# Designing a Minibinder for a Mycoplasmopsis bovis Protein

The target is the Impact N-terminal domain-containing protein of Mycoplasmopsis bovis.

Target sequence: MYVARCEYEIKKSRFIGYVFDILSKEEVKTYEQMLRKEHKKSTHICHAYSFYNNQSHNSGFNDDGEPSGTAGRPIARAIQLKSVENIAVFVVRYYGGIKLGGGGLIRAYNKCANLVIDEYINIKRG

Starting binder sequence: SPEAALRLLERLADTDPLAGALALYVVADEFPEPDPERAREAIRIYRRSSEIDGISPEDLAIKRAALEDLRDYFRENPGDEEALRVVERALQ

The two are predicted to dock like this:
Amino acid sequence: MYVARCEYEIKKSRFIGYVFDILSKEEVKTYEQMLRKEHKKSTHICHAYSFYNNQSHNSGFNDDGEPSGTAGRPIARAIQLKSVENIAVFVVRYYGGIKLGGGGLIRAYNKCANLVIDEYINIKRG
Amino acid sequence: SPEAALRLLERLADTDPLAGALALYVVADEFPEPDPERAREAIRIYRRSSEIDGISPEDLAIKRAALEDLRDYFRENPGDEEALRVVERALQ
């Protein structure tokens, strides 16, 4: 179950952010599969994660068919810059028919990730 | 905090060719008021990340596309005129 969720729209593309608490890569895969079932018509489900397991730090990201470096890396950077751990952040995109270009994609994925991570932080404080 | 984010991006400026573009996003999106000193800090990060040797053609193209988006953003959202100038010069 996700802890935080947000929506962000730009140039008719709809981006939906999710934050999950995780302790393992297996959970990342489980949540990815769950989101694919919920969002069967989405064009991309991109993610990044960061967690500690027995003193080992694990992190990664996935662009899910977006141009290399335009989705997963911006999400991973948002996690790093907000200094949060033991989370996975997913951003689901529904393409709206207007191209964003590489820079537009970087900005959109980073913005959506920041919004949902801010919501996560707010929930954890409450 | 956005201040902490800029500090982290400063540490990444010598290793990540996109660090400068992200620093400009932090200045644009994460602070409520424009501040010339903060924009100058982001510009310093941008200049350092621009000097990374061996940037792939793909990373260079992504950086250019990000600069185009930031140019459009700063034109539509005045308040960081120095940042707009830096972005416009980088695209020349």
């Amino acid at each position: 179950m996700y802890v935080a969720r947000c929506e962000y729209e730009i140039k008719k593309s709809r981006f939906i952010g999710y934050v999950f608490d995780i302790l393992s890569k297996e959970e990342v895969k489980t949540y990815e599969q769950m989101l694919r079932k919920e969002h069967k018509k989405s064009t991309h489900i991109c993610h990044a994660y960061s967690f500690y397991n027995n003193q080992s730090h694990n992190s990664g990201f996935n662009d899910d068919g977006e141009p290399s470096g335009t989705a997963g890396r911006p999400i991973a950077r948002a996690i790093q810059l907000k200094s949060v751990e033991n989370i996975a952040v997913f951003v689901v995109r529904y393409y709206g028919g207007i191209k964003l270009g590489g820079g537009g994609l970087i900005r959109a994925y980073n913005k959506c990730a920041n919004l949902v991570i801010d919501e996560y932080i707010n929930i954890k404080r409450g | 905090s956005p201040e902490a984010a800029l500090r982290l991006l400063e540490r990444l400026a010598d290793t990540d060719p996109l660090a400068g573009a992200l620093a400009l996003y932090v200045v644009a999106d994460e602070f409520p008021e424009p501040d010339p000193e903060r924009a100058r800090e982001a510009i310093r990060i941008y200049r350092r990340s621009s000097e990374i040797d061996g940037i792939s053609p793909e990373d260079l193209a992504i950086k250019r596309a990000a600069l185009e988006d930031l140019r459009d953003y700063f034109r539509e959202n005045p308040g960081d005129e120095e940042a707009l100038r830096v972005v416009e010069r980088a695209l020349q």

All structures and binding effects described here are predicted by computation, and none is measured.

## The binder's helices and the target surface

The first variant combines Tyr25Phe in the binder's second helix with Glu58Ala in its fourth. The starting design, the initial baseline, has no reliable docked position, so neither original residue has assignable contacts. Predicted affinity falls. The variant also lacks a dependable pose, leaving the decline unexplained, and both mutations are dropped.

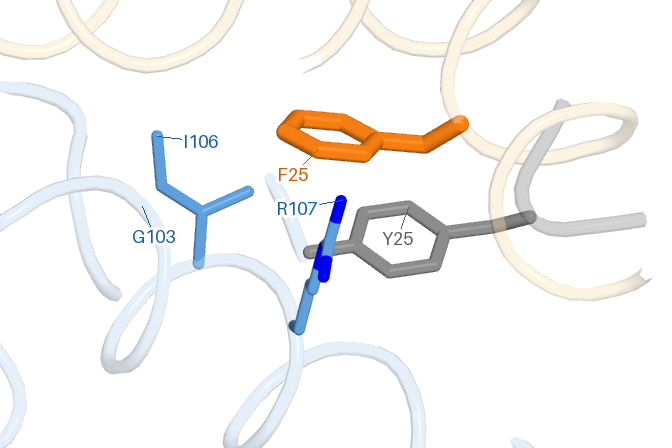
Tyr25Phe with target Gly103, Ile106 and Arg107, showing the old side chain in gray, the new in orange and target residues in blue. Only one of the repeated predictions is pictured each time, with dashes for its possible hydrogen bonds; the text goes by what most predictions agree on, which may be fewer bonds.

Leu22Tyr and Tyr73Trp alter the same two helices, again at residues without established partners. The takeaway is that predicted binding improves greatly, and this variant becomes the baseline. A defined pose emerges, with binder Tyr22 against target Arg77 and Asn110, and binder Trp73 against target Arg107. Aromatic rings offer broad surfaces for arginine side chains, which may anchor the complex, although neither mutation can be credited alone.

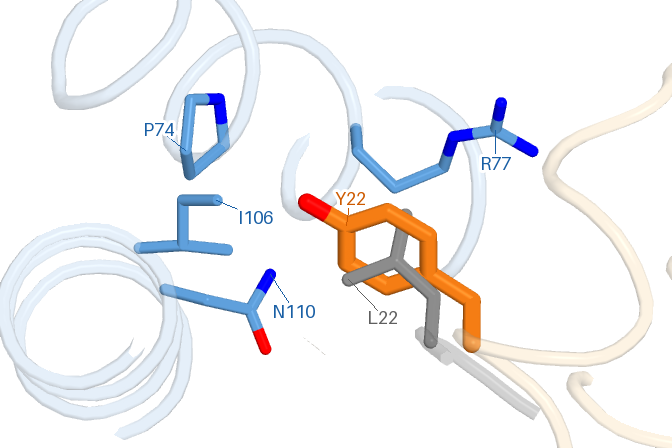
Leu22Tyr with target Pro74, Arg77, Ile106 and Asn110.

Next come Leu12Gln, Leu60Ala and Ala66Met. Binder Leu12 grazes target Arg77 and Gln80, Leu60 has no lasting contact, and Ala66 just reaches target Gly103 and Ile106. The combination amounts to a predicted improvement and is carried forward. Binder Gln12 and Ala60 engage no more than their predecessors, but Met66 settles against target Ile106, a plausible hydrophobic gain. Elsewhere, binder Glu30 gains packing with target Asn114, while binder Leu8 leaves target Gln80.

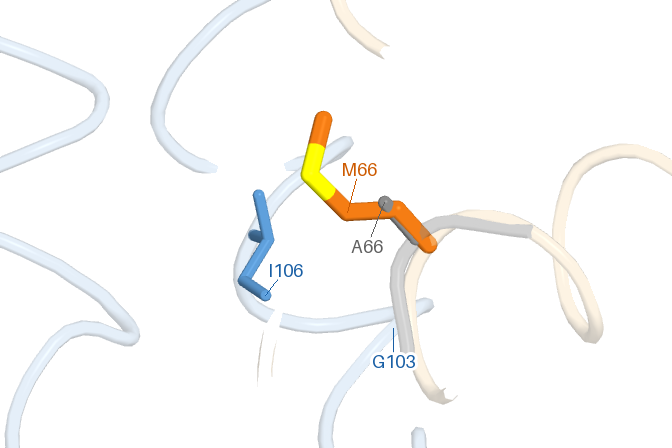
Ala66Met with target Gly103 and Ile106.

Ala39Tyr, in the third helix, and Asp80Thr, in a loop, replace binder residues with no persistent target contact. With both made, recognition of the target is expected to improve, and they join the baseline. Neither new residue engages the target, and binder Asp69 loses packing against target Arg107, so the contacts do not explain the gain.

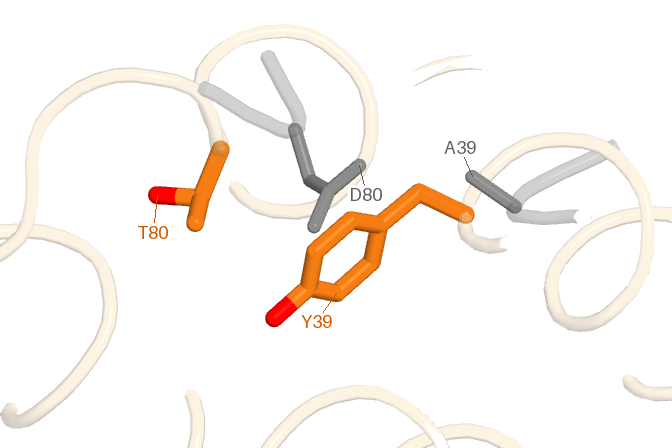
Ala39Tyr and Asp80Thr, with no target residue near enough to draw.

## Around target Arg77

Tyr22Glu and Ala65Thr change the binder residues resting on target Arg77 and Gly102, respectively. In predicted binding, the variant is far inferior to the baseline and is discarded. Both contacts persist, and Glu22 adds a salt bridge to Arg77, but the pose shifts. Binder Asp16 loses its own bridge to that arginine, Leu9 leaves target Leu81, and binder Tyr25 loses its hydrogen bond to the target's Gly103 backbone. The new charge pair apparently cannot compensate.

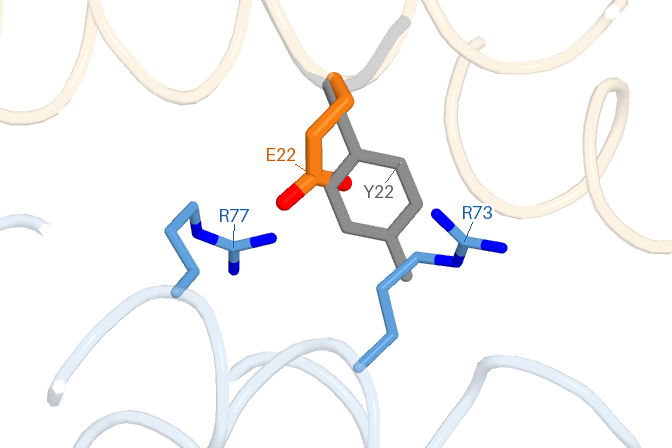
Tyr22Glu with target Arg73 and Arg77, the old binder superimposed on the new pose.

Asp16Trp, Tyr22Leu and Trp73Tyr affect the binder's salt bridge to target Arg77 and its rings on target Arg77 and Arg107. Computed affinity drops sharply, and the baseline stands. Binder Trp16 packs on Arg77 without pairing with its charge, Leu22 touches target Arg77 and Leu81, and Tyr73 stays on target Arg107. Losing the bridge while reversing both earlier aromatic mutations probably outweighs this packing.

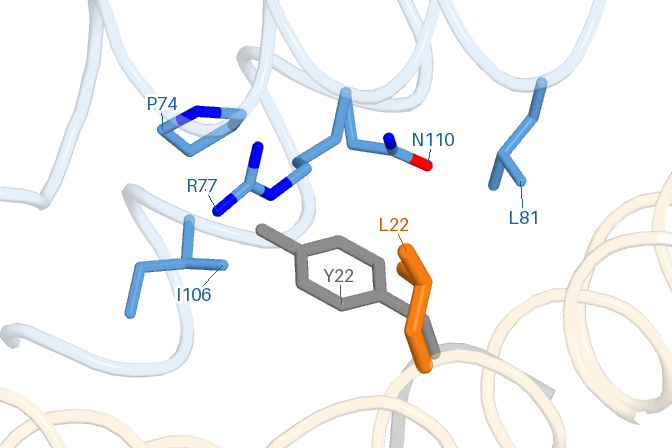
Tyr22Leu with target Pro74, Arg77, Leu81, Ile106 and Asn110.

## The target's glycine stretch and Arg107

Ala65Met is paired with Asp69Leu. Binder Ala65 lies on target Gly102, while Asp69 lies on target Gly103 and forms a salt bridge with Arg107. Predicted binding deteriorates greatly, so neither is kept. Met65 extends to target Thr70 and Ile106, but Leu69 retains only packing. Binder Tyr25 loses its backbone hydrogen bond, and Glu30 its polar links to target Lys82 and Asn114. Added hydrophobic contact seems a poor exchange for these interactions.

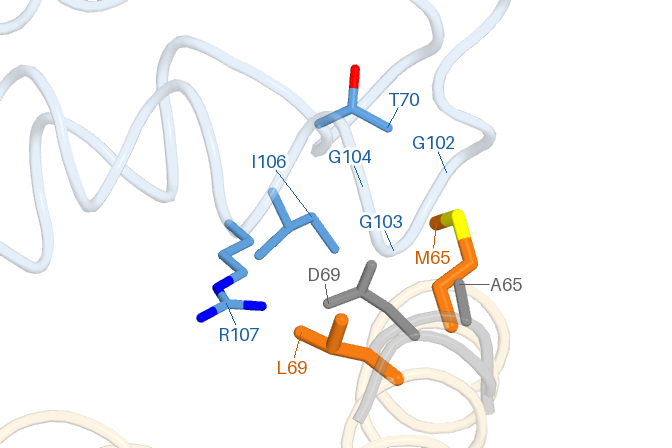
Ala65Met and Asp69Leu with target Thr70, Gly102 to Gly104, Ile106 and Arg107.

Ala5Leu enlarges a binder residue that skims target Leu81, while Asp69Thr replaces the same bridging aspartate. The result is a large predicted setback, and the pair is rejected. Leu5 only brushes target Leu81, Lys82 and Asn114. Binder Thr69 hydrogen-bonds to the target's Gly104 backbone, and Asp29 gains a bridge to target Lys111. These gains presumably cannot offset the lost bridge at position 69 and binder Glu30's separation from target Lys82 and Asn114.

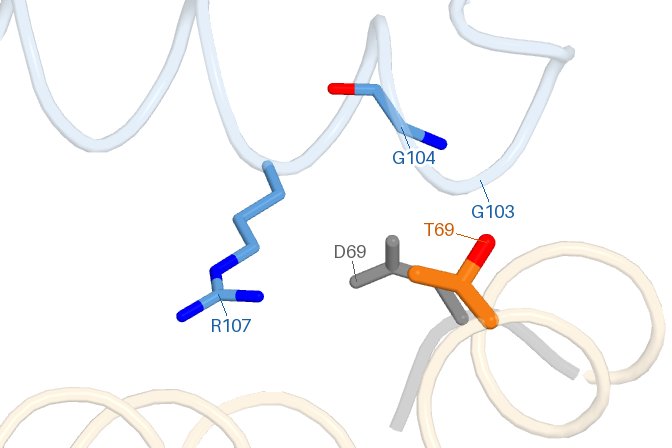
Asp69Thr with target Gly103, Gly104 and Arg107.

Ala65Gln, Asp69Ser and Trp73Gln alter the binder's contact with target Gly102 and both fourth-helix partners of target Arg107. Should all three be made, predicted recognition deteriorates severely, so the baseline is retained. Gln65 remains on Gly102, and Ser69 and Gln73 both hydrogen-bond to Arg107, but binder Tyr25's backbone bond disappears. Neutral polar groups may be inadequate substitutes for the aspartate's charge.

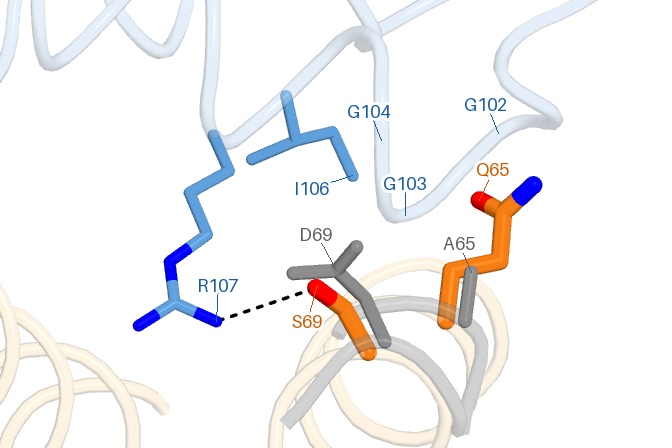
Asp69Ser and Ala65Gln with target Gly102 to Gly104, Ile106 and Arg107.

Asp29Tyr accompanies Ala65Tyr. Binder Asp29 bridges to target Arg107 and packs on Lys111, while Ala65 meets target Gly102. The modelled variant is inferior to the baseline and is set aside. Tyr29 merely packs on Arg107, and Tyr65 spreads onto target Thr70 and Ile106. Binder Glu30 moves away from the like-charged target Asp118 but loses its bridge to Lys82, and binder Tyr25 loses its backbone bond. The forfeited polar interactions are a likely cost.

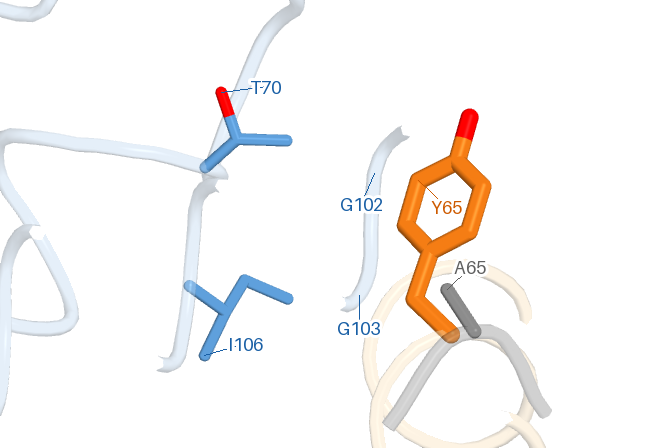
Ala65Tyr with target Thr70, Gly102, Gly103 and Ile106.

Tyr22Glu returns with Ala65Met, again replacing binder residues on target Arg77 and Gly102. Predicted affinity falls steeply, and both are dropped. Glu22 bridges to Arg77, binder Gln12 hydrogen-bonds to it, and Met65 adds target Thr70 and Ile106. These richer contacts do not explain the decline, though the missing ring or crowding at position 65 might.

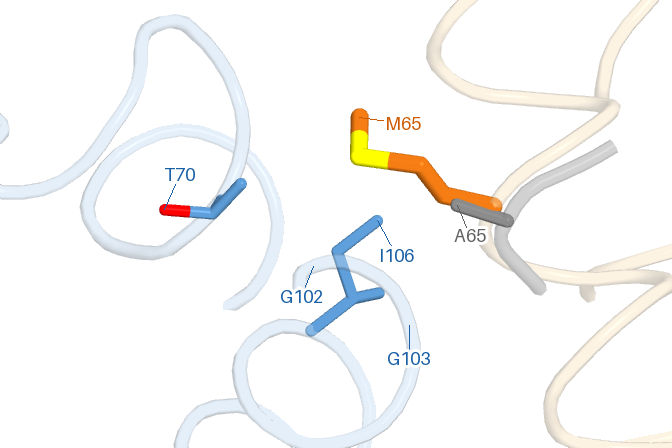
Ala65Met with target Thr70, Gly102, Gly103 and Ile106.

## The flanks of the interface

Ile62Leu and Trp73Thr change binder residues packed on target Gly69 and Arg107, respectively. Here predicted binding holds roughly steady, and the baseline is unchanged. Leu62 adds target Ile106, while Thr73 both packs against and hydrogen-bonds to Arg107. A large ring at binder position 73 thus appears dispensable, at least alongside Leu62.

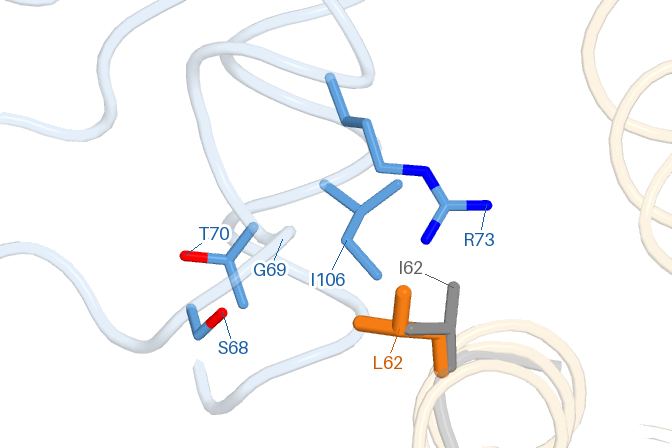
Ile62Leu with target Ser68, Gly69, Thr70, Arg73 and Ile106.

Leu8Ile and Trp73Phe are conservative changes to binder residues touching target Leu81 and Arg107, respectively. Together they are predicted to be about neutral and are not adopted. Both contacts survive, and binder Asp69 regains packing on Arg107. Similar side-chain chemistry probably suffices at these sites.

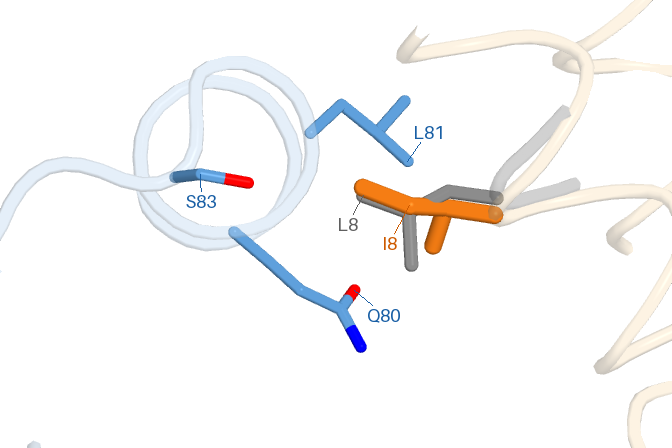
Leu8Ile with target Gln80, Leu81 and Ser83.

Ala5Leu, Leu8Val and Asp29Val alter two binder residues beside target Leu81 and the aspartate contacting target Arg107 and Lys111. With these mutations, recognition is expected to deteriorate greatly, and none is retained. No reliable pose remains. Disturbing the hydrophobic patch while removing a salt bridge could be responsible, but there are no contacts to confirm this.

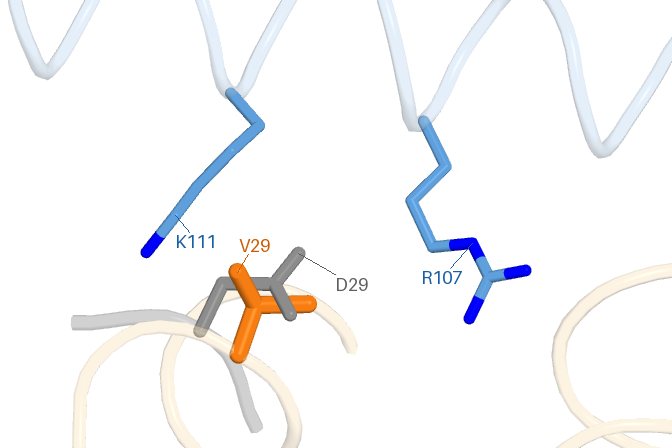
Asp29Val with target Arg107 and Lys111.

Leu9Trp is combined with Glu30Tyr. Binder Leu9 packs on target Leu81, while Glu30 bridges to target Lys82, hydrogen-bonds to Asn114 and lies near Asp118. The variant is predicted to be far inferior to the baseline, which stands. Trp9 keeps its contact, but Tyr30 finds no stable partner, and binder Asp69 and Trp73 lose their hold on target Arg107. This suggests that Glu30 is useful despite the nearby negative charge.

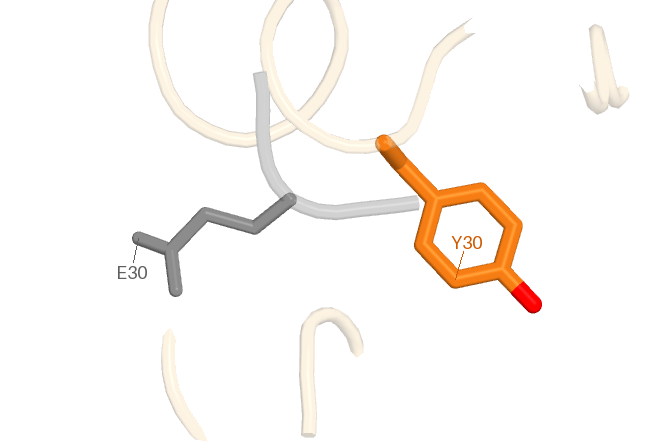
Glu30Tyr, with the old binder superimposed on the new pose and no target residue near enough to draw.

## Target Arg77, Gly102 and Ile106

Tyr22Asn and Met66Ser shorten the binder side chains on target Arg77 and Ile106. Computed affinity declines sharply, and the pair is discarded. Asn22 still meets Arg77, but Ser66 only grazes target Gly103 and Ile106, and binder Tyr25 loses its backbone bond. Small polar residues probably supply too little packing surface.

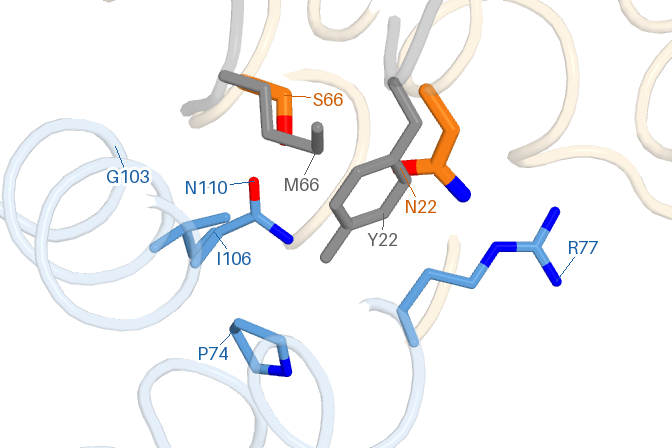
Tyr22Asn and Met66Ser with target Pro74, Arg77, Gly103, Ile106 and Asn110.

Asp16Tyr and Ala65Asp replace the binder's salt bridge to target Arg77 and its methyl group on target Gly102. Predicted binding deteriorates greatly, and neither is kept. Tyr16 only packs on Arg77, although binder Gln12 gains a hydrogen bond there. Asp65 rests on Gly102 without a charged partner, so desolvating it may compound the loss of the bridge.

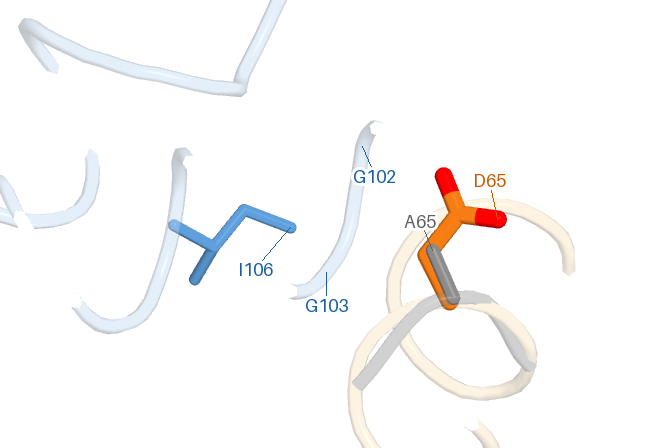
Ala65Asp with target Gly102, Gly103 and Ile106.

## What the predictions favor

The best design is the fourth variant, which carries Leu12Gln, Leu22Tyr, Ala39Tyr, Leu60Ala, Ala66Met, Tyr73Trp and Asp80Thr. It has a confidently modelled interface and far better predicted binding than the start.

Final binder sequence: SPEAALRLLERQADTDPLAGAYALYVVADEFPEPDPERYREAIRIYRRSSEIDGISPEDAAIKRAMLEDLRDWFRENPGTEEALRVVERALQ

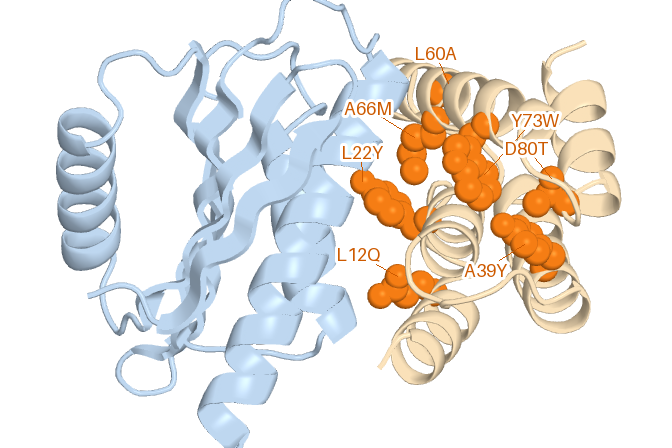
The final complex, with the target in pale blue, the binder in pale orange and side chains differing from the start as orange spheres.

The predictions favor acidic binder residues opposite the target's positive charges: Asp16 for Arg77, Asp29 and Asp69 for Arg107, and Glu30 for Lys82 and Asn114. Binder Asp59 also pairs with target Arg73, though it is never varied.

Packing comes from binder Tyr22 on target Arg77, Met66 on target Ile106, and Leu8 and Leu9 on target Leu81. Binder Tyr25 packs on target Ile106 and Arg107 and hydrogen-bonds to the Gly103 backbone, while the small binder Ala65 suits target Gly102. There is apparent latitude for isoleucine or leucine at binder positions 8 and 62, and for tryptophan, phenylalanine or threonine at 73.

Because mutations are always combined, individual roles remain inferences. Even so, the predictions argue against neutralizing the bridging acids, replacing Tyr22, shrinking Met66 or enlarging Ala65, even when the substitute makes additional contacts.